Scientist: A tryptophan flanked by arginines and lysines marks this site on a ProQ/FINO family protein from an unclassified Ensifer.

The target sequence is: MRDRPSPTRAFKGSSGQVLAREKDVSRGAAINELLTRRIAVLPANVGDPIQPFALGLWKEIRCLLKPELSVSTLRKATGCYVYSRGYQLAMAQPGSVRYDINGLPVETVSDNDRLSAQIIHARLRTGSTRKTP

The starting design, a 70-residue minibinder, is: RRRRRRRRRRSDDDDDDDDDDDEESTIMSMLFAFMRLLKSNGMSDGELDDVFDKLLTDPSEVIKLIKSIL

In silico complex, binder last:
């Protein structure tokens, strides 16, 4: 029985993944459609994990933008994905990790970022019924 | 659940319009209004990328933006 891969303690937190819903997949697809190639960090199917982006990943994604498309279009699609309930919940998980463009873990989400994501997720979670409990 | 969505049950592509979109749309509108303002003030494409990278990876910056508008 092994619940500890080689980079043991660094990966223990990755078990807190949040799984993509249809909206999350659709938002990831909207990003990939703007790129010269698909990137593995985005969920391709319902049930795939939502993987928080590594720091600085935006510039790597930006470099893949199709040359005939505007950067503003990519920013909108990428922001829409990141500031969704599912993504912020994934950031907010205890032990959450950030992933590179190939979908490989690179570091844990800092405590400050995790707590901030909790605040944003709480606002998003209550959006259907007003911001009460 | 919110039963307000009786007409939204027409198809799967309308299925998730009941609670996430209102607040997600609000946050996105504020974020891109802020980005448009920076661009109209003459920020270069590289500077906008740096700002956007922070807004994307640092939720505390977006919380500050939300608080300044709300």
């Amino acid at each position: 029985m092994r619940d500890r891969p080689s980079p043991t303690r660094a990966f223990k937190g990755s078990s807190g993944q949040v799984l993509a819903r249809e909206k999350d997949v659709s938002r990831g697809a909207a990003i990939n459609e703007l790129l010269t190639r698909r990137i593995a960090v985005l969920p391709a199917n319902v049930g795939d994990p939502i993987q928080p982006f590594a720091l600085g990943l935006w510039k790597e994604i930006r470099c893949l933008l199709k040359p005939e498309l505007s950067v503003s279009t990519l920013r909108k699609a990428t922001g829409c994905y990141v500031y969704s309930r599912g993504y912020q919940l994934a950031m907010a998980q205890p032990g959450s990790v950030r992933y590179d463009i190939n979908g490989l873990p690179v570091e844990t989400v800092s405590d400050n970022d995790r707590l901030s994501a909790q605040i944003i997720h709480a606002r998003l979670r209550t959006g259907s019924t007003r911001k009460t409990p | 659940r919110r039963r307000r969505r009786r007409r939204r049950r027409r198809s799967d592509d309308d299925d998730d319009d009941d609670d996430d979109d209102d607040e997600e749309s609000t946050i996105m509108s504020m974020l891109f209004a802020f980005m448009r303002l920076l661009k109209s003030n003459g920020m270069s494409d590289g500077e906008l990328d740096d700002v956007f990278d922070k807004l994307l990876t640092d939720p505390s910056e977006v919380i500050k933006l939300i608080k300044s508008i709300l």

How do they meet?

Colleague: The binder's second, third and fourth helices cover a surface running from that tryptophan, target W58, past target Y83 to target L124. All structures and outcomes here are computed predictions, untested by experiment.

Scientist: The first change is F52->E. Binder F52 rests against target W58 and R75. What happens?

Colleague: Predicted binding is greatly reduced, and no reliable bound arrangement emerges. A charged carboxylate probably cannot replace a ring lying between a tryptophan and an arginine.

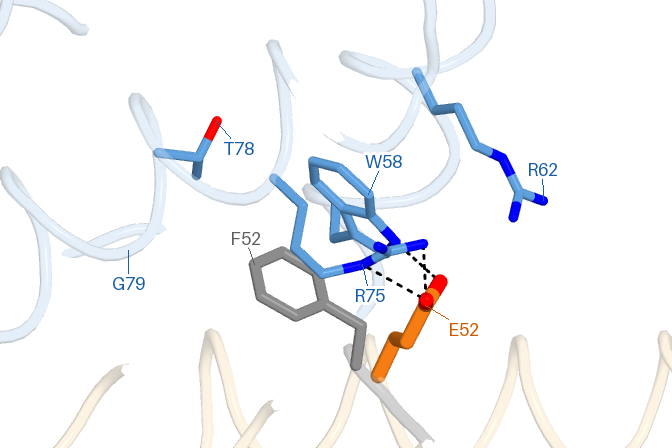
F52->E is shown with target W58, R62, R75, T78 and G79, with the old side chain gray, the new one orange and target residues blue. The close-ups each come from a single predicted structure, whose polar contacts are dashed; the discussion ignores those that don't recur across predictions.

Scientist: What about D50->A + F52->I? It replaces the same ring, along with an aspartate that forms a salt bridge to target K59.

Colleague: This is expected to be a much weaker binder than the start, again without a dependable placement. Isoleucine may lack the flat surface needed, though the missing charge could also matter.

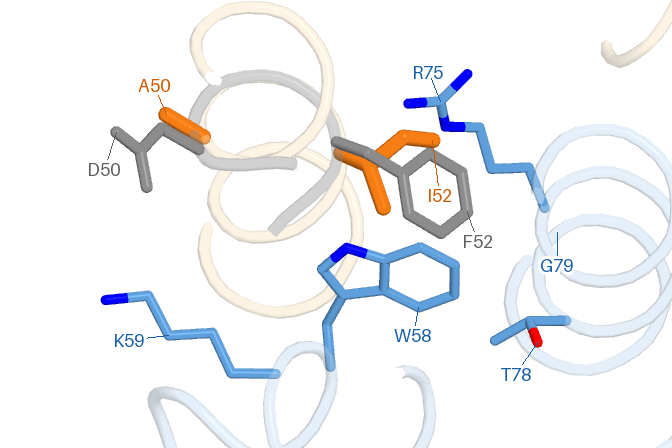
D50->A + F52->I is shown with target W58, K59, R75, T78 and G79.

Scientist: In R7->N + D21->R, binder R7 has no lasting contact, while D21 pairs with target K23 and R27. How does that fare?

Colleague: Predicted binding is improved, and this becomes the current lead. N7 makes no lasting contact either, and R21 sits near those two positive residues, which would ordinarily repel it. Binder D53 gains contact with target G56, but the contacts don't really explain the result.

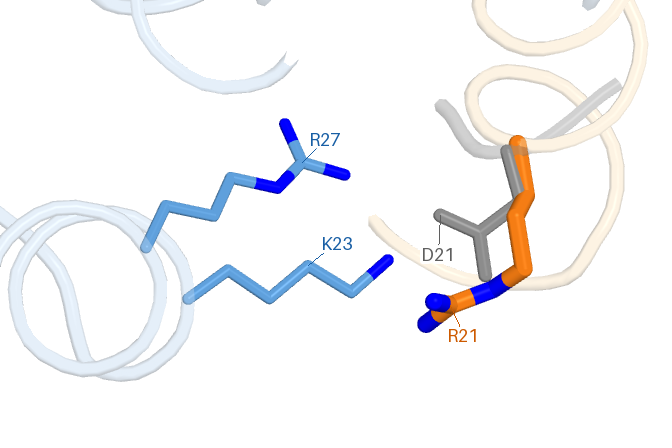
D21->R is shown with target K23 and R27.

Scientist: On that lead, take D20->G + L31->Y. D20 has a salt bridge to target R85, and L31 lies against target Y83.

Colleague: The pair is expected to reduce affinity sharply. G20 only grazes R85, and Y31 leaves Y83 and just brushes target R75. Binder P59 also loses several contacts. Glycine may loosen the helix, or tyrosine may not fit the leucine's space.

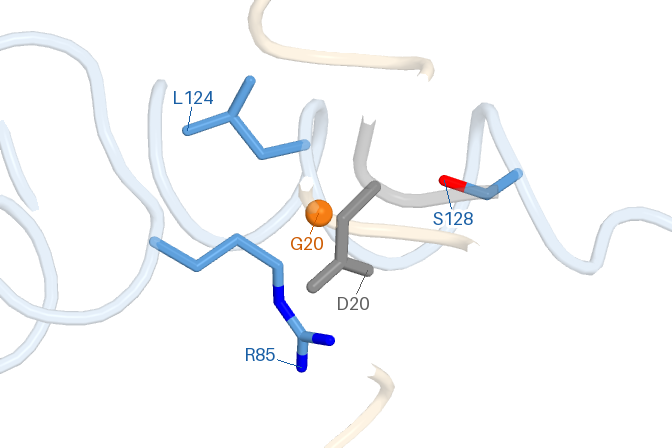
D20->G is shown with target R85, L124 and S128.

Scientist: And D49->G + F52->M? D49 hydrogen-bonds to target W58 and pairs with target R62 and R75, beside F52's contacts with W58 and R75.

Colleague: By the model, it is far less likely to bind, and its placement is uncertain. Removing both the polar links and the ring plausibly leaves little to hold this patch.

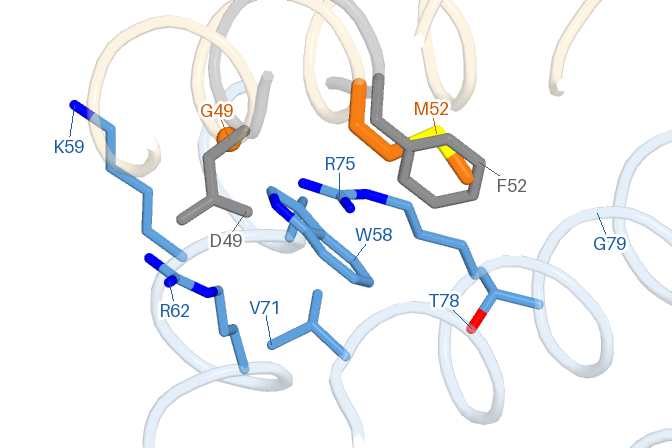
D49->G + F52->M is shown with target residues including W58, R62, R75 and T78.

Scientist: What of F52->W + D53->E? F52 touches target W58 and R75, and D53 touches target G56 and W58.

Colleague: That is expected to enhance affinity, so both changes join the current lead. W52 keeps the old contacts, reaches target G79 and hydrogen-bonds to target T78. E53 hydrogen-bonds to the target backbone from G56 to K59. The indole offers a broad ring plus a donor, and glutamate's extra carbon probably lets it reach the backbone amides at the start of a target helix. Either change, or both, could be responsible.

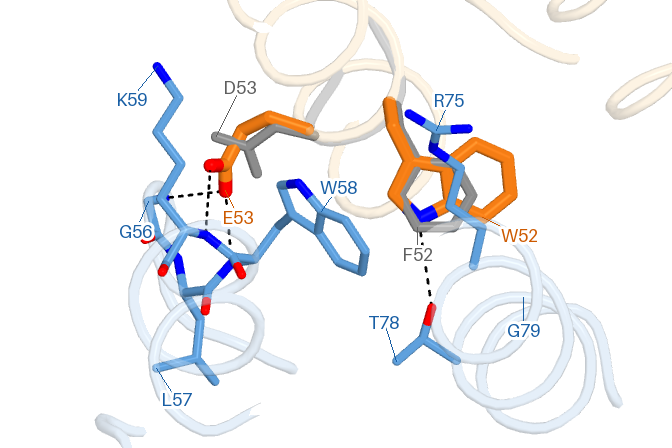
F52->W + D53->E is shown with target G56, L57, W58, K59, R75, T78 and G79.

Scientist: Then comes P59->E. This proline begins the binder's fourth helix, against target M91, D113, S116 and A117.

Colleague: The design is expected to be a stronger binder and becomes the current lead. E59 retains S116 and A117, adds target Y83, Q88 and I120, and hydrogen-bonds to Q88. Its carbon stem seems to supply packing while its tip finds a polar partner, which proline's side chain cannot do.

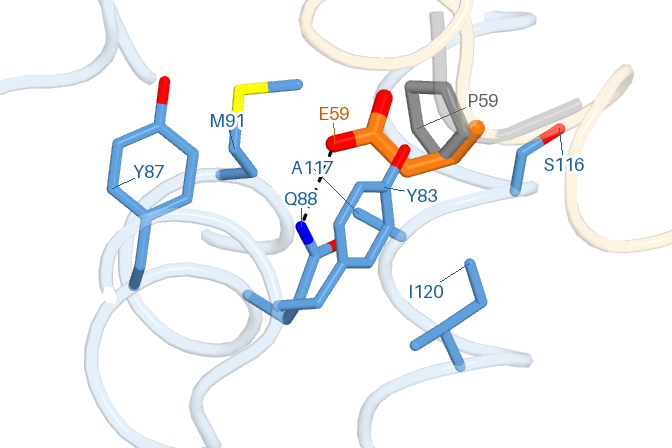
P59->E is shown with target Y83, Y87, Q88, M91, S116, A117 and I120.

Scientist: How about E53->D + V62->M? In this lead E53 bonds to the backbone of target G56 and L57, and V62 sits against target Y83 and I120.

Colleague: Predicted binding falls steeply. D53 still touches target G56 and W58 but loses the backbone bonds, while M62 keeps valine's partners. Shorter reach at one position and extra bulk at the other are both plausible causes.

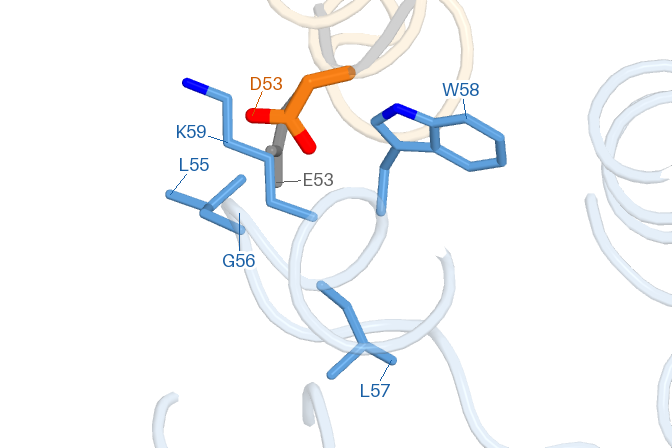
E53->D is shown with target L55, G56, L57, W58 and K59.

Scientist: E23->V + E53->D alters that same backbone-bonding glutamate. Binder E23 lies along target R123 and L124, with a salt bridge to R123.

Colleague: This one is expected to be a much weaker binder. V23 touches target L124 and G127 without the salt bridge, and D53 keeps the backbone bond to target G56 but not L57. Both polar losses may contribute.

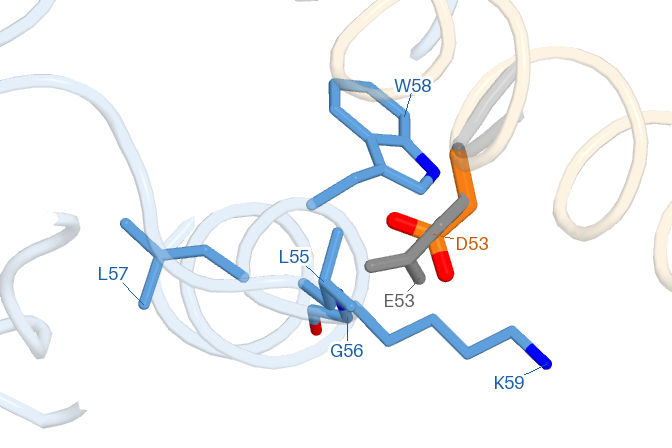
E53->D is shown beside the target stretch from L55 to K59.

Scientist: Consider V62->M + I63->V. V62 contacts target Y83 and I120, and I63 contacts target S116, I119 and I120.

Colleague: Predicted binding is reduced. Both new residues keep those partners, but binder E59 no longer lies against target Q88, and binder D20 and E23 lose some packing. The altered shapes may shift how the binder sits.

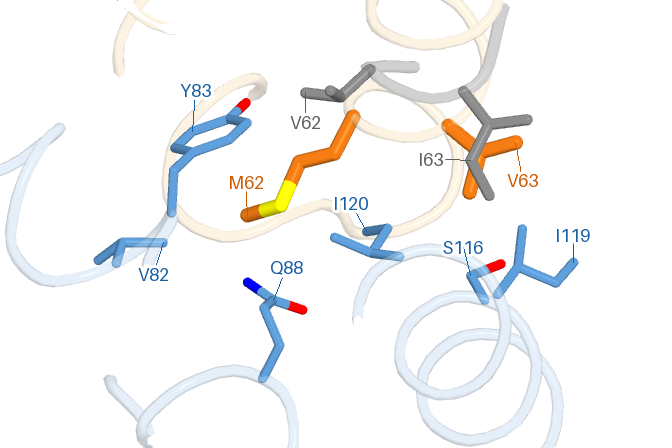
V62->M + I63->V is shown with target V82, Y83, Q88, S116, I119 and I120.

Scientist: What does V62->M do alone, at that spot against target Y83 and I120?

Colleague: It is expected to reduce affinity greatly. M62 touches both, while binder E59 trades packing against target Q88 for target M91. Methionine may be too large here. The milder drop alongside I63->V suggests that a smaller neighbor relieves some crowding.

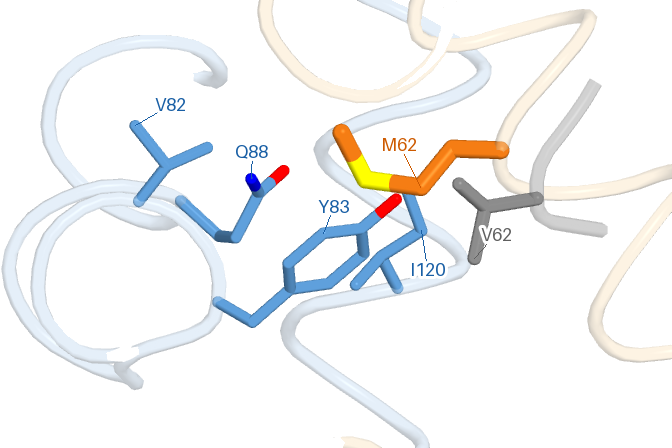
V62->M is shown with target V82, Y83, Q88 and I120.

Scientist: And E23->V alone, replacing the glutamate that pairs with target R123 and touches L124?

Colleague: The model makes it far less likely to bind. Valine still touches both, but cannot form the salt bridge. That points to the charge pair as the important feature.

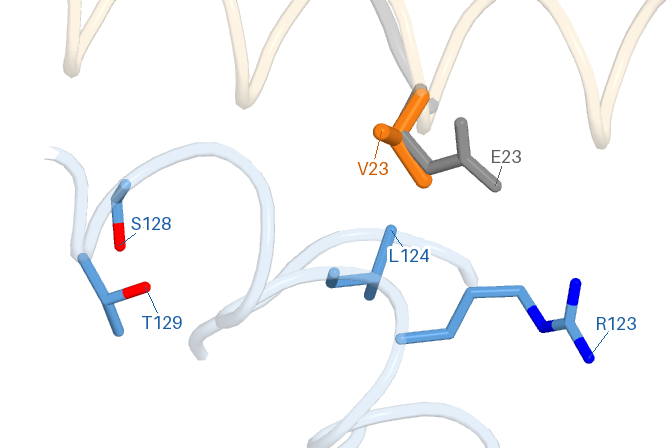
E23->V is shown with target R123, L124, S128 and T129.

Scientist: In D50->E + L56->A, D50 pairs with target K59, and L56 nestles among target W58, T78 and V82. What follows?

Colleague: Predicted binding is much reduced. E50 holds no lasting contact, and A56 only skims target V82 and Y83. Binder E53 also loses its bond to target L57. Alanine probably leaves a hydrophobic hollow unfilled, though the lost salt bridge may share the blame.

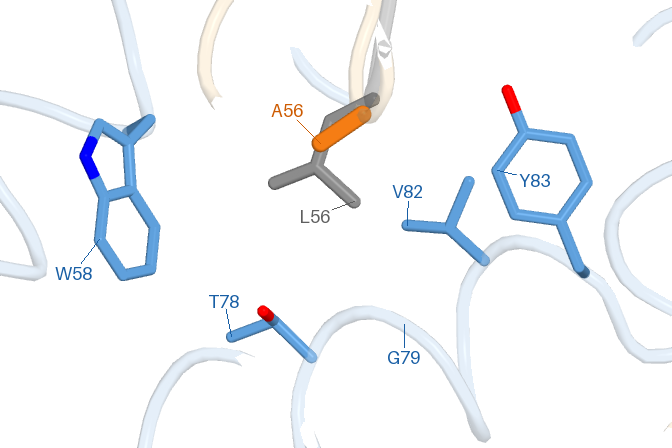
L56->A is shown with target W58, T78, G79, V82 and Y83.

Scientist: What about L48->F + E53->Q? L48 hardly reaches target R75, and E53 bonds to the backbone of target G56 and L57.

Colleague: A far weaker binder is expected. F48 now lies against R75, while binder M35 loses that contact. Q53 touches target G56, W58 and K59 without the backbone bonds, and binder E23 loses its salt bridge. A neutral amide may suit that backbone less well, and the ring may displace M35.

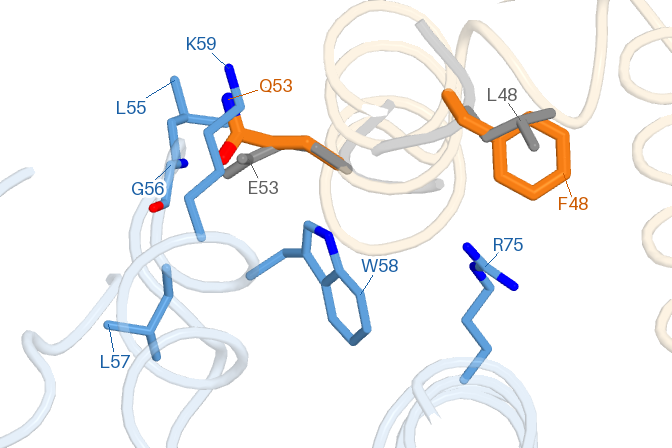
L48->F + E53->Q is shown with target L55, G56, L57, W58, K59 and R75.

Scientist: V62->I adds one carbon to the valine touching target Y83 and I120. What is the outcome?

Colleague: Predicted affinity drops sharply. I62 keeps both partners, but binder E59 loses its packing against target Q88 and sits near the negative target D113. As with methionine, the space seems to suit nothing larger than valine.

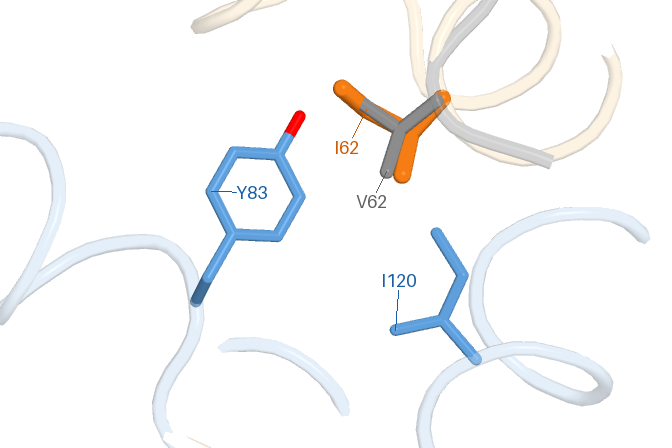
V62->I is shown with target Y83 and I120.

Scientist: And S68->M, near the binder's end, where serine has no lasting target contact?

Colleague: Predicted binding is essentially unchanged, and the change is not kept. Methionine makes no lasting contact either, presumably because the position lies outside the interface.

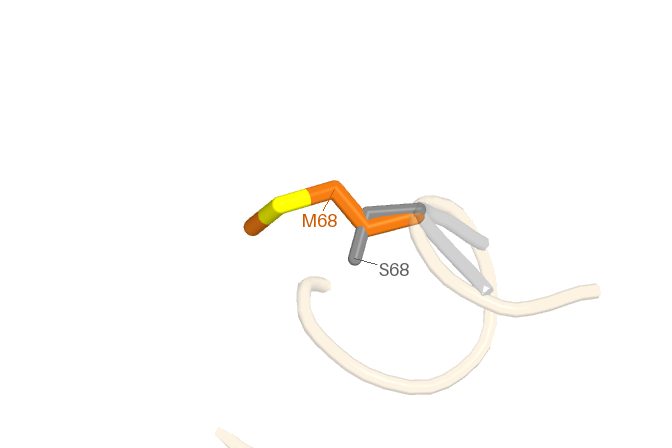
S68->M is shown with no target residue near enough to draw.

Scientist: How does L48->Y fare, given the leucine's glancing contact with target R75?

Colleague: It is much less likely to bind, by the model. Y48 settles against R75 and binder M35 loses it, just as with phenylalanine. A ring here seems to disturb existing packing, so a new contact need not be a gain.

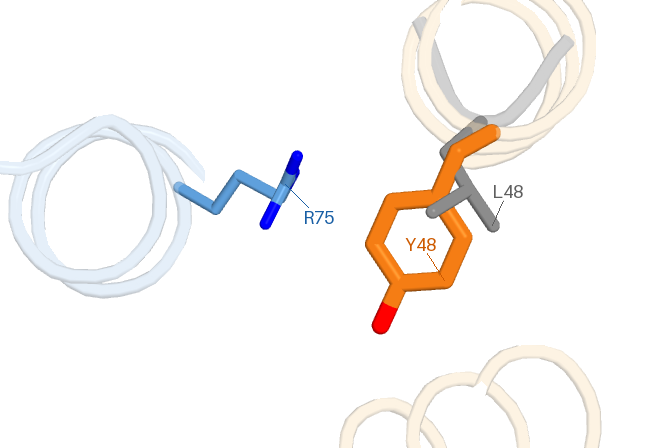
L48->Y is shown with target R75.

Scientist: Take E24->D + I63->Y. E24 pairs with target R27, touches S84 and bonds to the R85 backbone. I63 lies against target S116, I119 and I120.

Colleague: Together they are expected to reduce affinity greatly. D24 holds no lasting contact, Y63 keeps only I119, and binder E23 loses target R123. Aspartate is probably too short and tyrosine may be too bulky, but their effects cannot be separated.

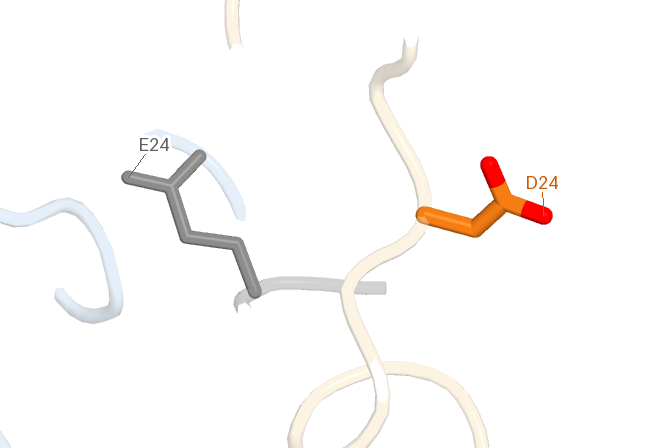
E24->D is shown with the old binder laid onto the new pose and no target residue near enough to draw.

Scientist: Which design comes out best overall?

Colleague: The one carrying R7->N + D21->R + F52->W + D53->E + P59->E. It is expected to be a far stronger binder than the start, and its interface is predicted with confidence.

Its sequence is: RRRRRRNRRRSDDDDDDDDDRDEESTIMSMLFAFMRLLKSNGMSDGELDDVWEKLLTDESEVIKLIKSIL

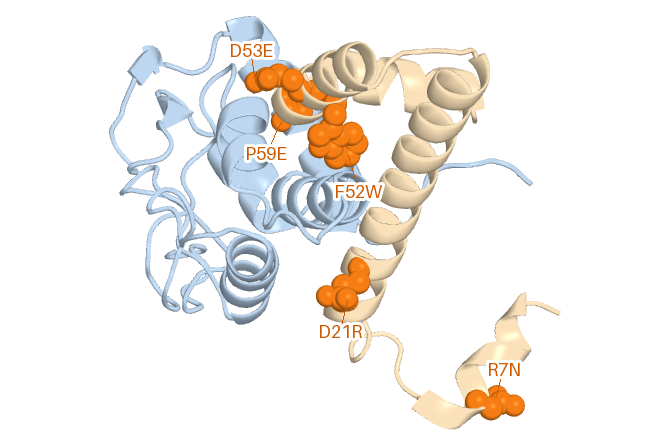
The whole final complex is shown with the target pale blue, the binder pale orange and side chains that differ from the start as orange spheres.

Scientist: So what does this target want from a binder?

Colleague: Around target W58, the predictions favor a broad aromatic ring at binder position 52 together with a glutamate at 53 that reaches the backbone. Binder D49 and L56 appear to support them, though all this evidence comes from paired changes. Around target Y83 and I120, they favor glutamate at binder position 59, bonding to target Q88, and a compact valine at 62, with I63 alongside. On the binder's second helix, they favor E23 paired with target R123, and probably E24 paired with target R27. Acid is not needed everywhere, since the best design has arginine at 21.

The predictions argue against nonaromatic replacements at binder position 52, larger residues at 62, rings at 48, and shortening or neutralizing the glutamates that reach specific partners.